# Mutating a nanobody against acyl carrier protein

The binder covers a mostly helical surface of acyl carrier protein from Thermosynechococcus vestitus, where acidic side chains surround a small hydrophobic patch.

Target: MNQSEILEKVKAIVADQLSVDPEKVVPEASFAEDLNADSLDSVELIMALEEEFGVEIPDEEAEKLKTVQDVLDFINNKVAA

Starting nanobody: QVQLVETGGGLVQTGGSLRLSCKASGRTDITKTTGWFRQAPGKERDFVAKIIWIDGTTTYADSVKGRFTISRDNASNMVYLLMNNLKPEDTAVYYCAAAAIPVRHSDSEILYSYWGQGTQVTVSS

Predicted complex (target, then binder):
């Protein structure tokens, strides 16, 4: 899966899970501030990402994922191996 | 991994009915949404219907509302698509697909990671 495909899938997941316009899901967007995710939304989003990409995101790593770009960076790092 | 196998396709007259079945096996505990898509010759693959396993919520494409019904049997890991009042434009290969998440708002196939091989439905005039 290349980076363009990862971006498209992450945007689709985030937009669907947070019920926002996909065009608002840009790399610089903050989940809490720009996409209005609350703590339950954040937990469910992390679970969706783990299941979709087949990765584990421990709590301490999940706390670092504040923006869409943070998620892209994390996933790109995990799937590049 | 999850394996999906579609059955129930075939040839039917305009106005007729068919019921497609999708049997899931393997790691079925990781599938949260099952959907049906279809692809007519020379066309893009289009959303038909989906069902979310946890609460049974169903969604249909406008072109099939009132004619098609998606349902599930939790005990057998089966999902069905009952297609009534079939029309020639319903002719397509029908695919069962599964997503690892509850797909709430999107009809895009990008969220579905597991796909069956497809079953042909042909509606004659």
């Amino acid at each position: 899966m290349n980076q363009s495909e990862i971006l498209e899938k992450v945007k689709a997941i985030v937009a669907d899970q947070l019920s926002v316009d996909p065009e608002k899901v840009v790399p610089e967007a903050s989940f809490a501030e720009d996409l209005n995710a609350d703590s339950l939304d954040s937990v469910e989003l992390i679970m969706a990402l783990e299941e979709e990409f087949g990765v584990e995101i421990p709590d301490e790593e999940a706390e670092k994922l504040k923006t869409v770009q943070d998620v892209l960076d994390f996933i790109n790092n995990k799937v590049a191996a | 991994q999850v394996q999906l196998v579609e059955t129930g396709g075939g040839l039917v007259q305009t106005g007729g009915s068919l019921r497609l079945s999708c049997k899931a096996s393997g790691r079925t505990d990781i599938t949260k949404t099952t959907g049906w898509f279809r692809q007519a010759p020379g066309k893009e693959r289009d959303f038909v219907a989906k069902i979310i396993w946890i609460d049974g919520t169903t969604t249909y494409a406008d072109s099939v509302k009132g004619r098609f019904t998606i349902s599930r049997d939790n005990a057998s890991n089966m999902v069905y698509l009952l297609m009534n009042n079939l029309k020639p434009e319903d002719t397509a290969v029908y695919y069962c697909a599964a997503a690892a998440i509850p797909v709430r708002h999107s009809d895009s196939e990008i969220l579905y990671s597991y796909w069956g091989q497809g079953t042909q439905v042909t509606v004659s005039s």

Every structure and binding outcome here is a computational prediction, not a measurement. Numbering is sequential along each chain. Residues 30 and 32 (CDR1) and 100 to 113 (CDR3) are the binder's; all others named are the target's. Each step mutates the incumbent, the best design so far.

## Step 1: lysine in place of Ala100, threonine in place of Ser113

Q: Ala100 rests against Glu51, and Ser113 hydrogen-bonds to Glu52. Is this variant a gain or a loss?

A: A large predicted gain, making it the incumbent. Lys100 meets Glu52 and hydrogen-bonds to its backbone, while Thr113 only grazes it. Positive charge probably suits this acidic edge, though neither mutation is tested alone.

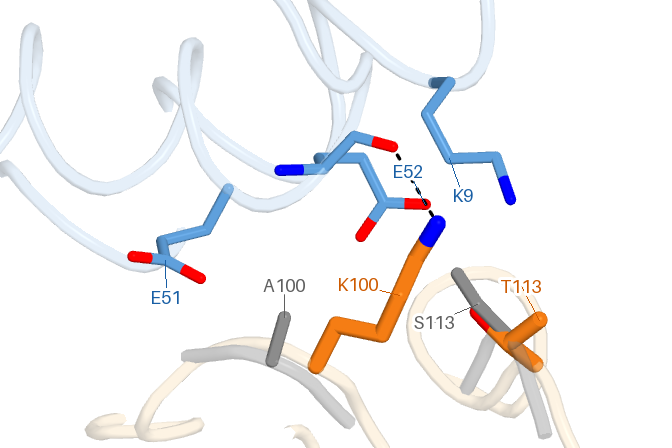
Lys100 and Thr113 (orange) replace the old side chains (gray) near target Glu51 and Glu52 (blue). The close-ups each come from a single predicted structure, whose polar contacts are dashed; a bond that most other predictions lack is treated as absent in the text.

## Step 2: tyrosine in place of Val103, asparagine in place of Thr113

Q: Val103 grazes Asp16, as Thr113 does Glu52. What affinity change is expected?

A: A large decrease. Tyr103 reaches Ile13 and Asp16, and both newcomers hydrogen-bond to Glu52. Lys100 loses Glu52 and the Lys32–Glu51 salt bridge breaks, suggesting that new contacts displace better ones.

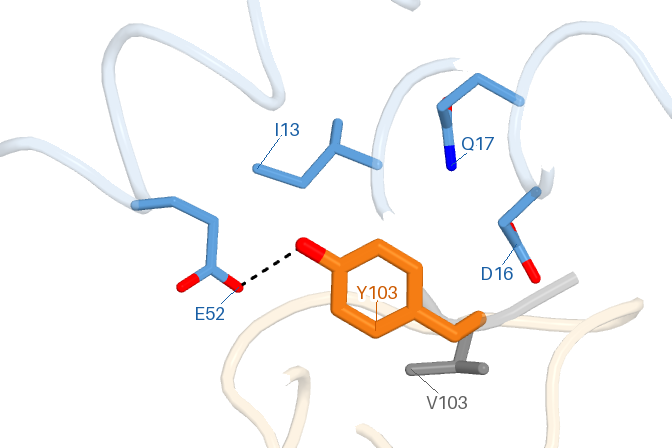
Tyr103 with target Ile13, Asp16 and Glu52.

## Step 3: asparagine in place of Val103, phenylalanine in place of Ser106

Q: Val103 brushes Asp16, to which Ser106's backbone hydrogen-bonds. What is this likely to do to binding?

A: Likely diminish it greatly. Asn103 stays peripheral, while Phe106 keeps the bond and adds Ala15. These contacts do not explain the drop.

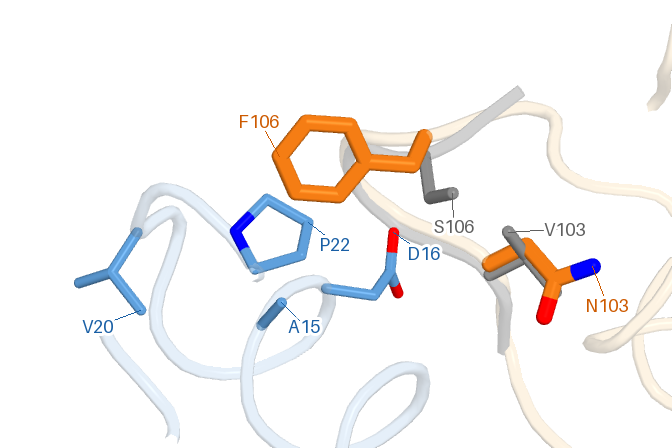
Asn103 and Phe106 with target Ala15 and Asp16.

## Step 4: leucine in place of both Val103 and Ile110

Q: Val103 skims Asp16, and Ile110 leans on Glu8. What happens to affinity?

A: Predicted affinity falls. Leu103 settles against Asp16 and Leu110 adds Lys9, but Leu111 loses Asp16 and Lys32 its salt bridge. The leucines may nudge the loop out of position.

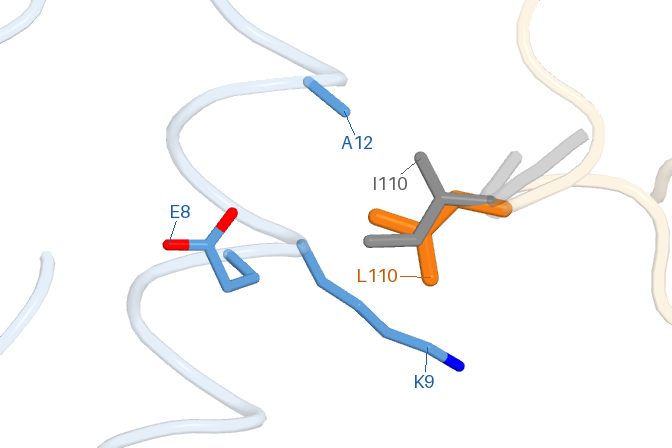
Leu110 with target Glu8 and Lys9.

## Step 5: tryptophan in place of Lys100, serine in place of Thr113

Q: Lys100 bonds to the backbone of Glu52, a residue Thr113 grazes. Is this a gain or a loss?

A: Seemingly a heavy loss, with no reliable complex predicted. Serine is tolerated at 113 in the starting design, so suspicion falls on the bulky, uncharged tryptophan.

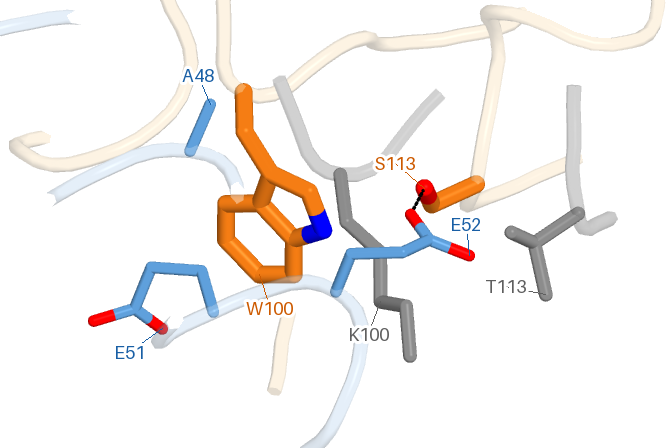
Trp100 and Ser113 with target Glu51 and Glu52.

## Step 6: tyrosine in place of both Ile101 and Ser106

Q: Ile101 covers Ile13 and Ala48, and Ser106 holds Asp16. What is the expected affinity change?

A: A decrease. Tyr101 keeps both partners, and Tyr106 adds Ala15, Pro22 and a hydrogen bond to Val20's backbone, but Lys32's salt bridge goes. A hydroxyl may suit the hydrophobic patch poorly.

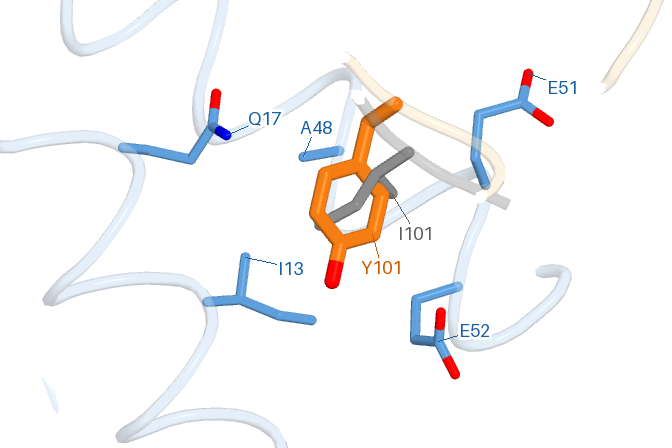
Tyr101 with target Ile13 and Ala48.

## Step 7: lysine in place of His105, asparagine in place of Leu111

Q: His105 touches Ser19 and bonds through its backbone to Asp16; Leu111 covers Ala12, Ile13 and Asp16. How is binding likely to respond?

A: It likely weakens sharply, and no dependable pose emerges. Polar asparagine probably cannot replace leucine's hydrophobic packing.

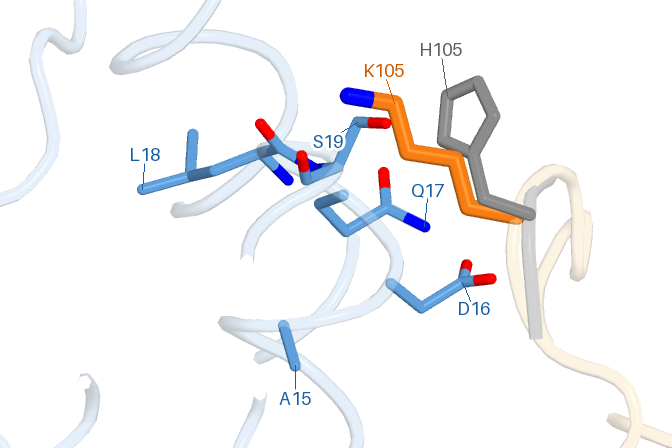
Lys105, overlaid on the incumbent's pose, with target Asp16 and Ser19.

## Step 8: asparagine in place of Lys100, proline in place of Val103

Q: Lys100 holds Glu52's backbone, and Val103 brushes Asp16. What happens to affinity?

A: Computed affinity falls steeply. Asn100 hydrogen-bonds to Glu52 and Arg104 to Gln17, but Pro102 loses its bond to Gln17 and Ile110 leaves Glu8. Lost charge or a proline-distorted loop could be responsible.

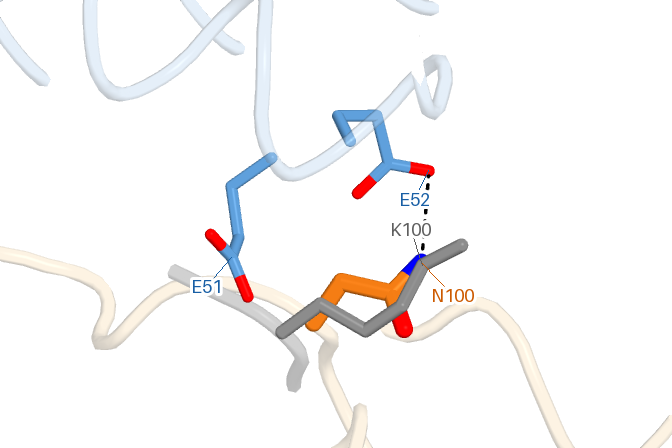
Asn100 with target Glu51 and Glu52.

## Step 9: phenylalanine in place of Ile101, serine in place of Thr113

Q: Ile101 sits on Ile13 and Ala48, and Thr113 skims Glu52. Does binding gain or lose?

A: It gains in the prediction, and both mutations carry forward. Phe101 keeps those partners and adds Glu52, to which Ser113 again hydrogen-bonds. Together these plausibly outweigh the loss of Lys32's salt bridge.

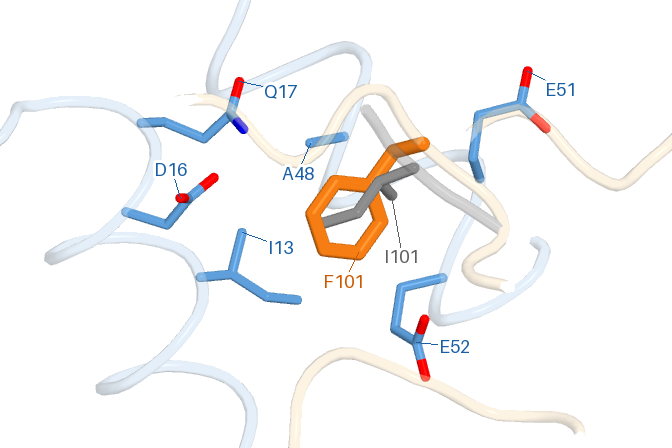
Phe101 with target Ile13, Ala48 and Glu52.

## Step 10: serine in place of His105, aspartate in place of Ser106

Q: Both old residues lie against Asp16 and bond to it through their backbones; His105 also touches Ser19. What affinity change is expected?

A: A decrease. Ser105 hydrogen-bonds to Asp16 and Arg104 gains a salt bridge to Glu44, but Asp106 makes no lasting contact, perhaps repelled by Asp16.

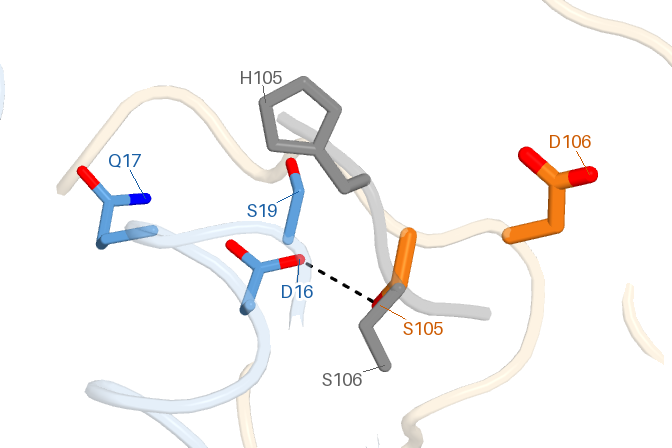
Ser105 and Asp106 with target Asp16 and Ser19.

## Step 11: lysine in place of Ser106, threonine in place of Asp107

Q: Ser106 holds Asp16, while Asp107 has no stable partner. What is this likely to do to binding?

A: Likely enhance it, giving a new incumbent. Lys106 keeps Asp16, adds Ala15 and hydrogen-bonds to Val20's backbone; Thr107 stays free. Tyr106 makes similar contacts in a losing variant, so the pair's more positive charge may be what matters.

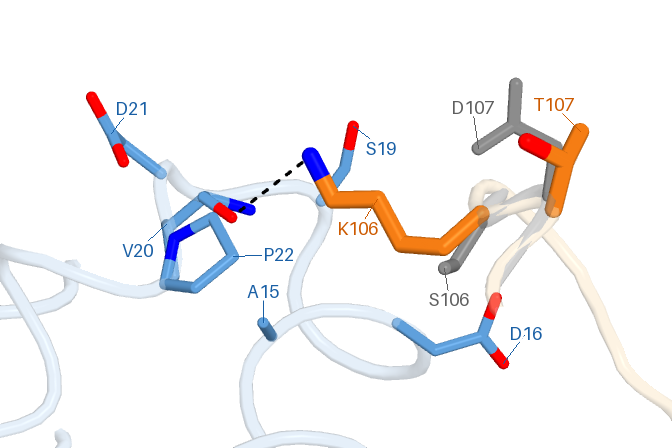
Lys106 and Thr107 with target Ala15, Asp16 and Val20.

## Step 12: serine in place of Ile30, arginine in place of Lys32

Q: Neither old residue steadily touches the target in this incumbent. What happens to affinity?

A: Modelled affinity holds about steady, and the incumbent stays. Neither replacement engages the target, which probably explains the indifference.

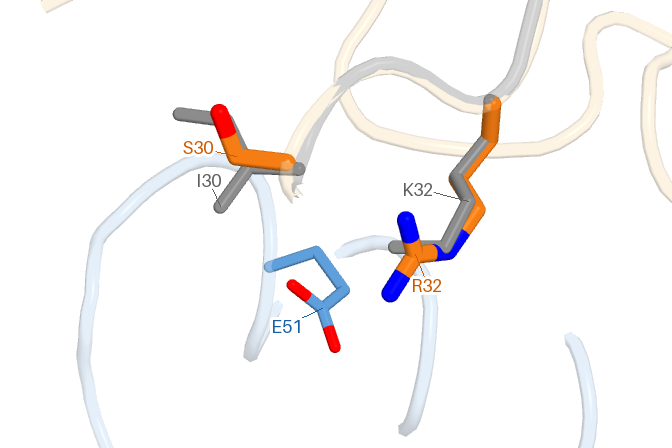
Ser30 and Arg32 with target Glu51.

## Step 13: lysine in place of Ile110, aspartate in place of Ser113

Q: Ile110 lies along Glu8 and Lys9, and Ser113 bonds to Glu52. Is this a gain or a loss?

A: A large predicted loss, without a trustworthy pose. Like charges may clash, Lys110 with Lys9 and Asp113 with Glu52.

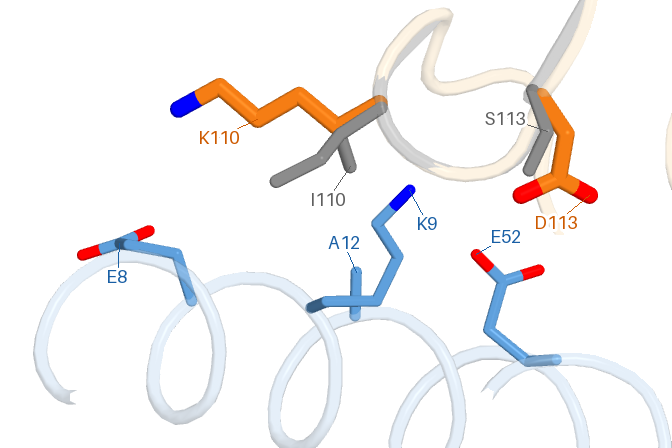
Lys110 and Asp113, overlaid on the incumbent's pose, with target Lys9 and Glu52.

## Step 14: leucine in place of Phe101, isoleucine in place of Lys106

Q: Phe101 covers Ile13, Ala48 and Glu52; Lys106 meets Ala15, Asp16 and Val20. What is the expected affinity change?

A: A decrease. Leu101 trades Glu52 for Glu51, and Ile106 trades Ala15 for Ala12. The Val20 and Pro102–Gln17 hydrogen bonds vanish along with a positive charge, and any of these losses could contribute.

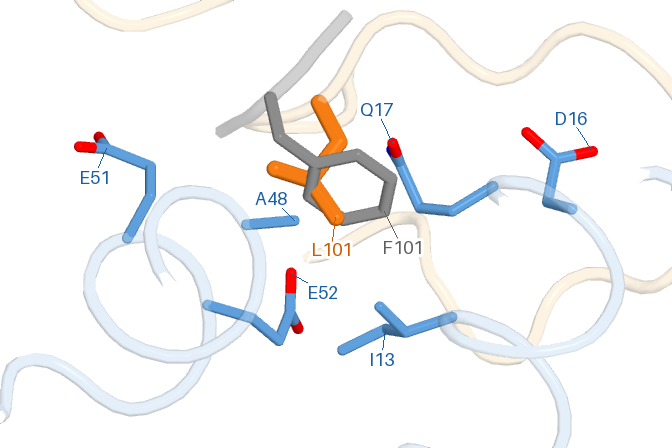
Leu101 with target Ile13, Ala48 and Glu51.

## Step 15: histidine in place of Val103, glutamate in place of Leu111

Q: Val103 grazes Asp16, and Leu111 covers Ala12, Ile13 and Asp16. What is the likely effect on binding?

A: Likely a severe weakening, with the binder's placement uncertain. Glutamate would put negative charge on a hydrophobic patch beside Asp16, presumably a poor match.

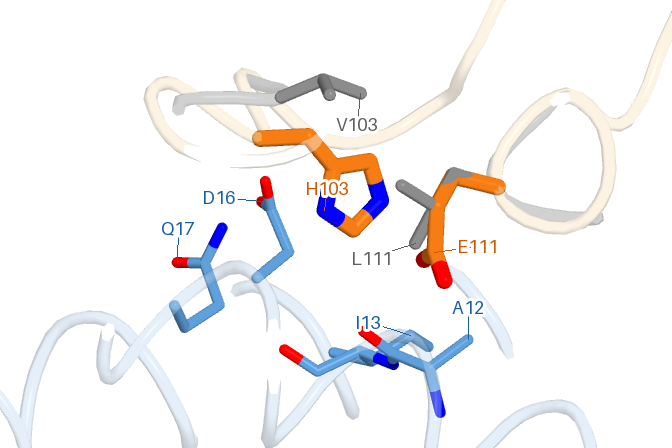
His103 and Glu111, overlaid on the incumbent's pose, with target Ile13 and Asp16.

## Step 16: leucine in place of Arg104, arginine in place of Leu111

Q: Arg104's backbone bonds to Asp16, which Leu111 touches along with Ala12 and Ile13. What happens to affinity?

A: Predicted affinity plunges, and no convincing complex forms. Even positive charge seems unwelcome at 111, though removing Arg104 may also hurt.

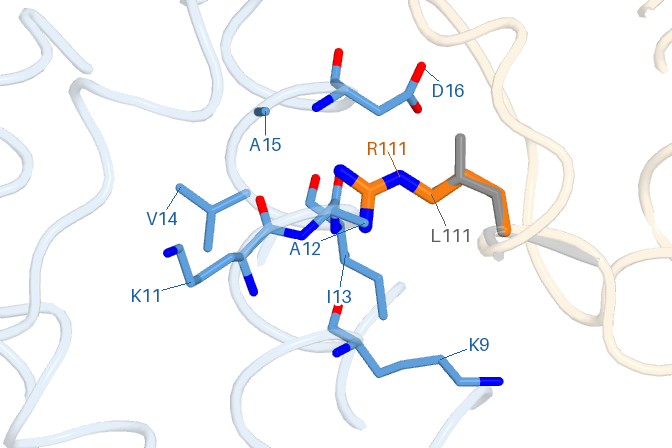
Arg111, overlaid on the incumbent's pose, with target Ala12, Ile13 and Asp16.

## Step 17: asparagine in place of Lys100, serine in place of Lys106

Q: Lys100 and Lys106 bond to the backbones of Glu52 and Val20, respectively. Is this a gain or a loss?

A: A predicted loss. Asn100 touches Glu51 and hydrogen-bonds to Glu52, while Ser106 keeps only Asp16. Shorter, neutral side chains probably sacrifice both reach and attraction.

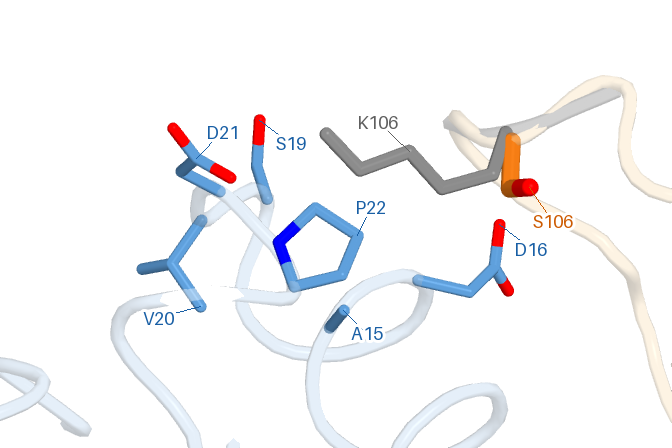
Ser106 with target Ala15, Asp16 and Val20.

## What this target wants from a binder

The best design comes from step 11 and is predicted to bind far better than the start. It carries Lys100, Phe101, Lys106 and Thr107, with Ser113 restored.

Final design: QVQLVETGGGLVQTGGSLRLSCKASGRTDITKTTGWFRQAPGKERDFVAKIIWIDGTTTYADSVKGRFTISRDNASNMVYLLMNNLKPEDTAVYYCAAAKFPVRHKTSEILYSYWGQGTQVTVSS

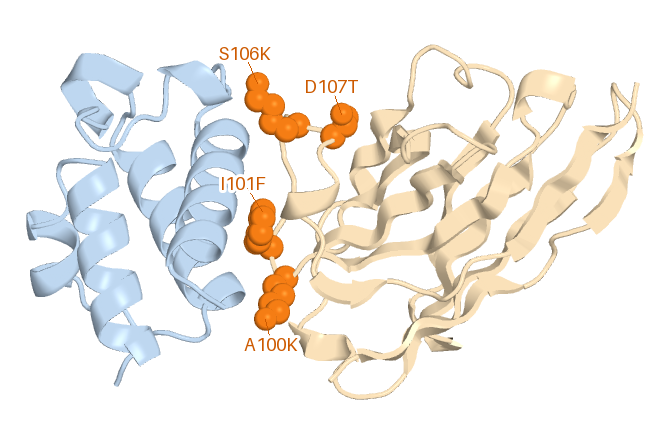
The final complex, with the target pale blue, the binder pale orange and the changed side chains as orange spheres.

The predictions favor an interface carried by CDR3, although paired mutations leave individual contributions uncertain. At its center they favor hydrophobic side chains: phenylalanine at 101 over Ile13 and Ala48, leucine at 111 over Ala12 and Ile13, and isoleucine at 110 alongside. At the edges they favor lysines at 100 and 106, which reach target backbone, and a small hydroxyl side chain at 113 beside Glu52. The backbone of Pro102 holds Gln17, and that of residues 104 to 106 holds Asp16.

The predictions disfavor variants with polar or charged residues at 111, aspartate at 106 or 113, lysine at 110, or tryptophan at 100. Val103 also seems worth keeping: it hardly meets the target, yet every variant that replaces it fares worse.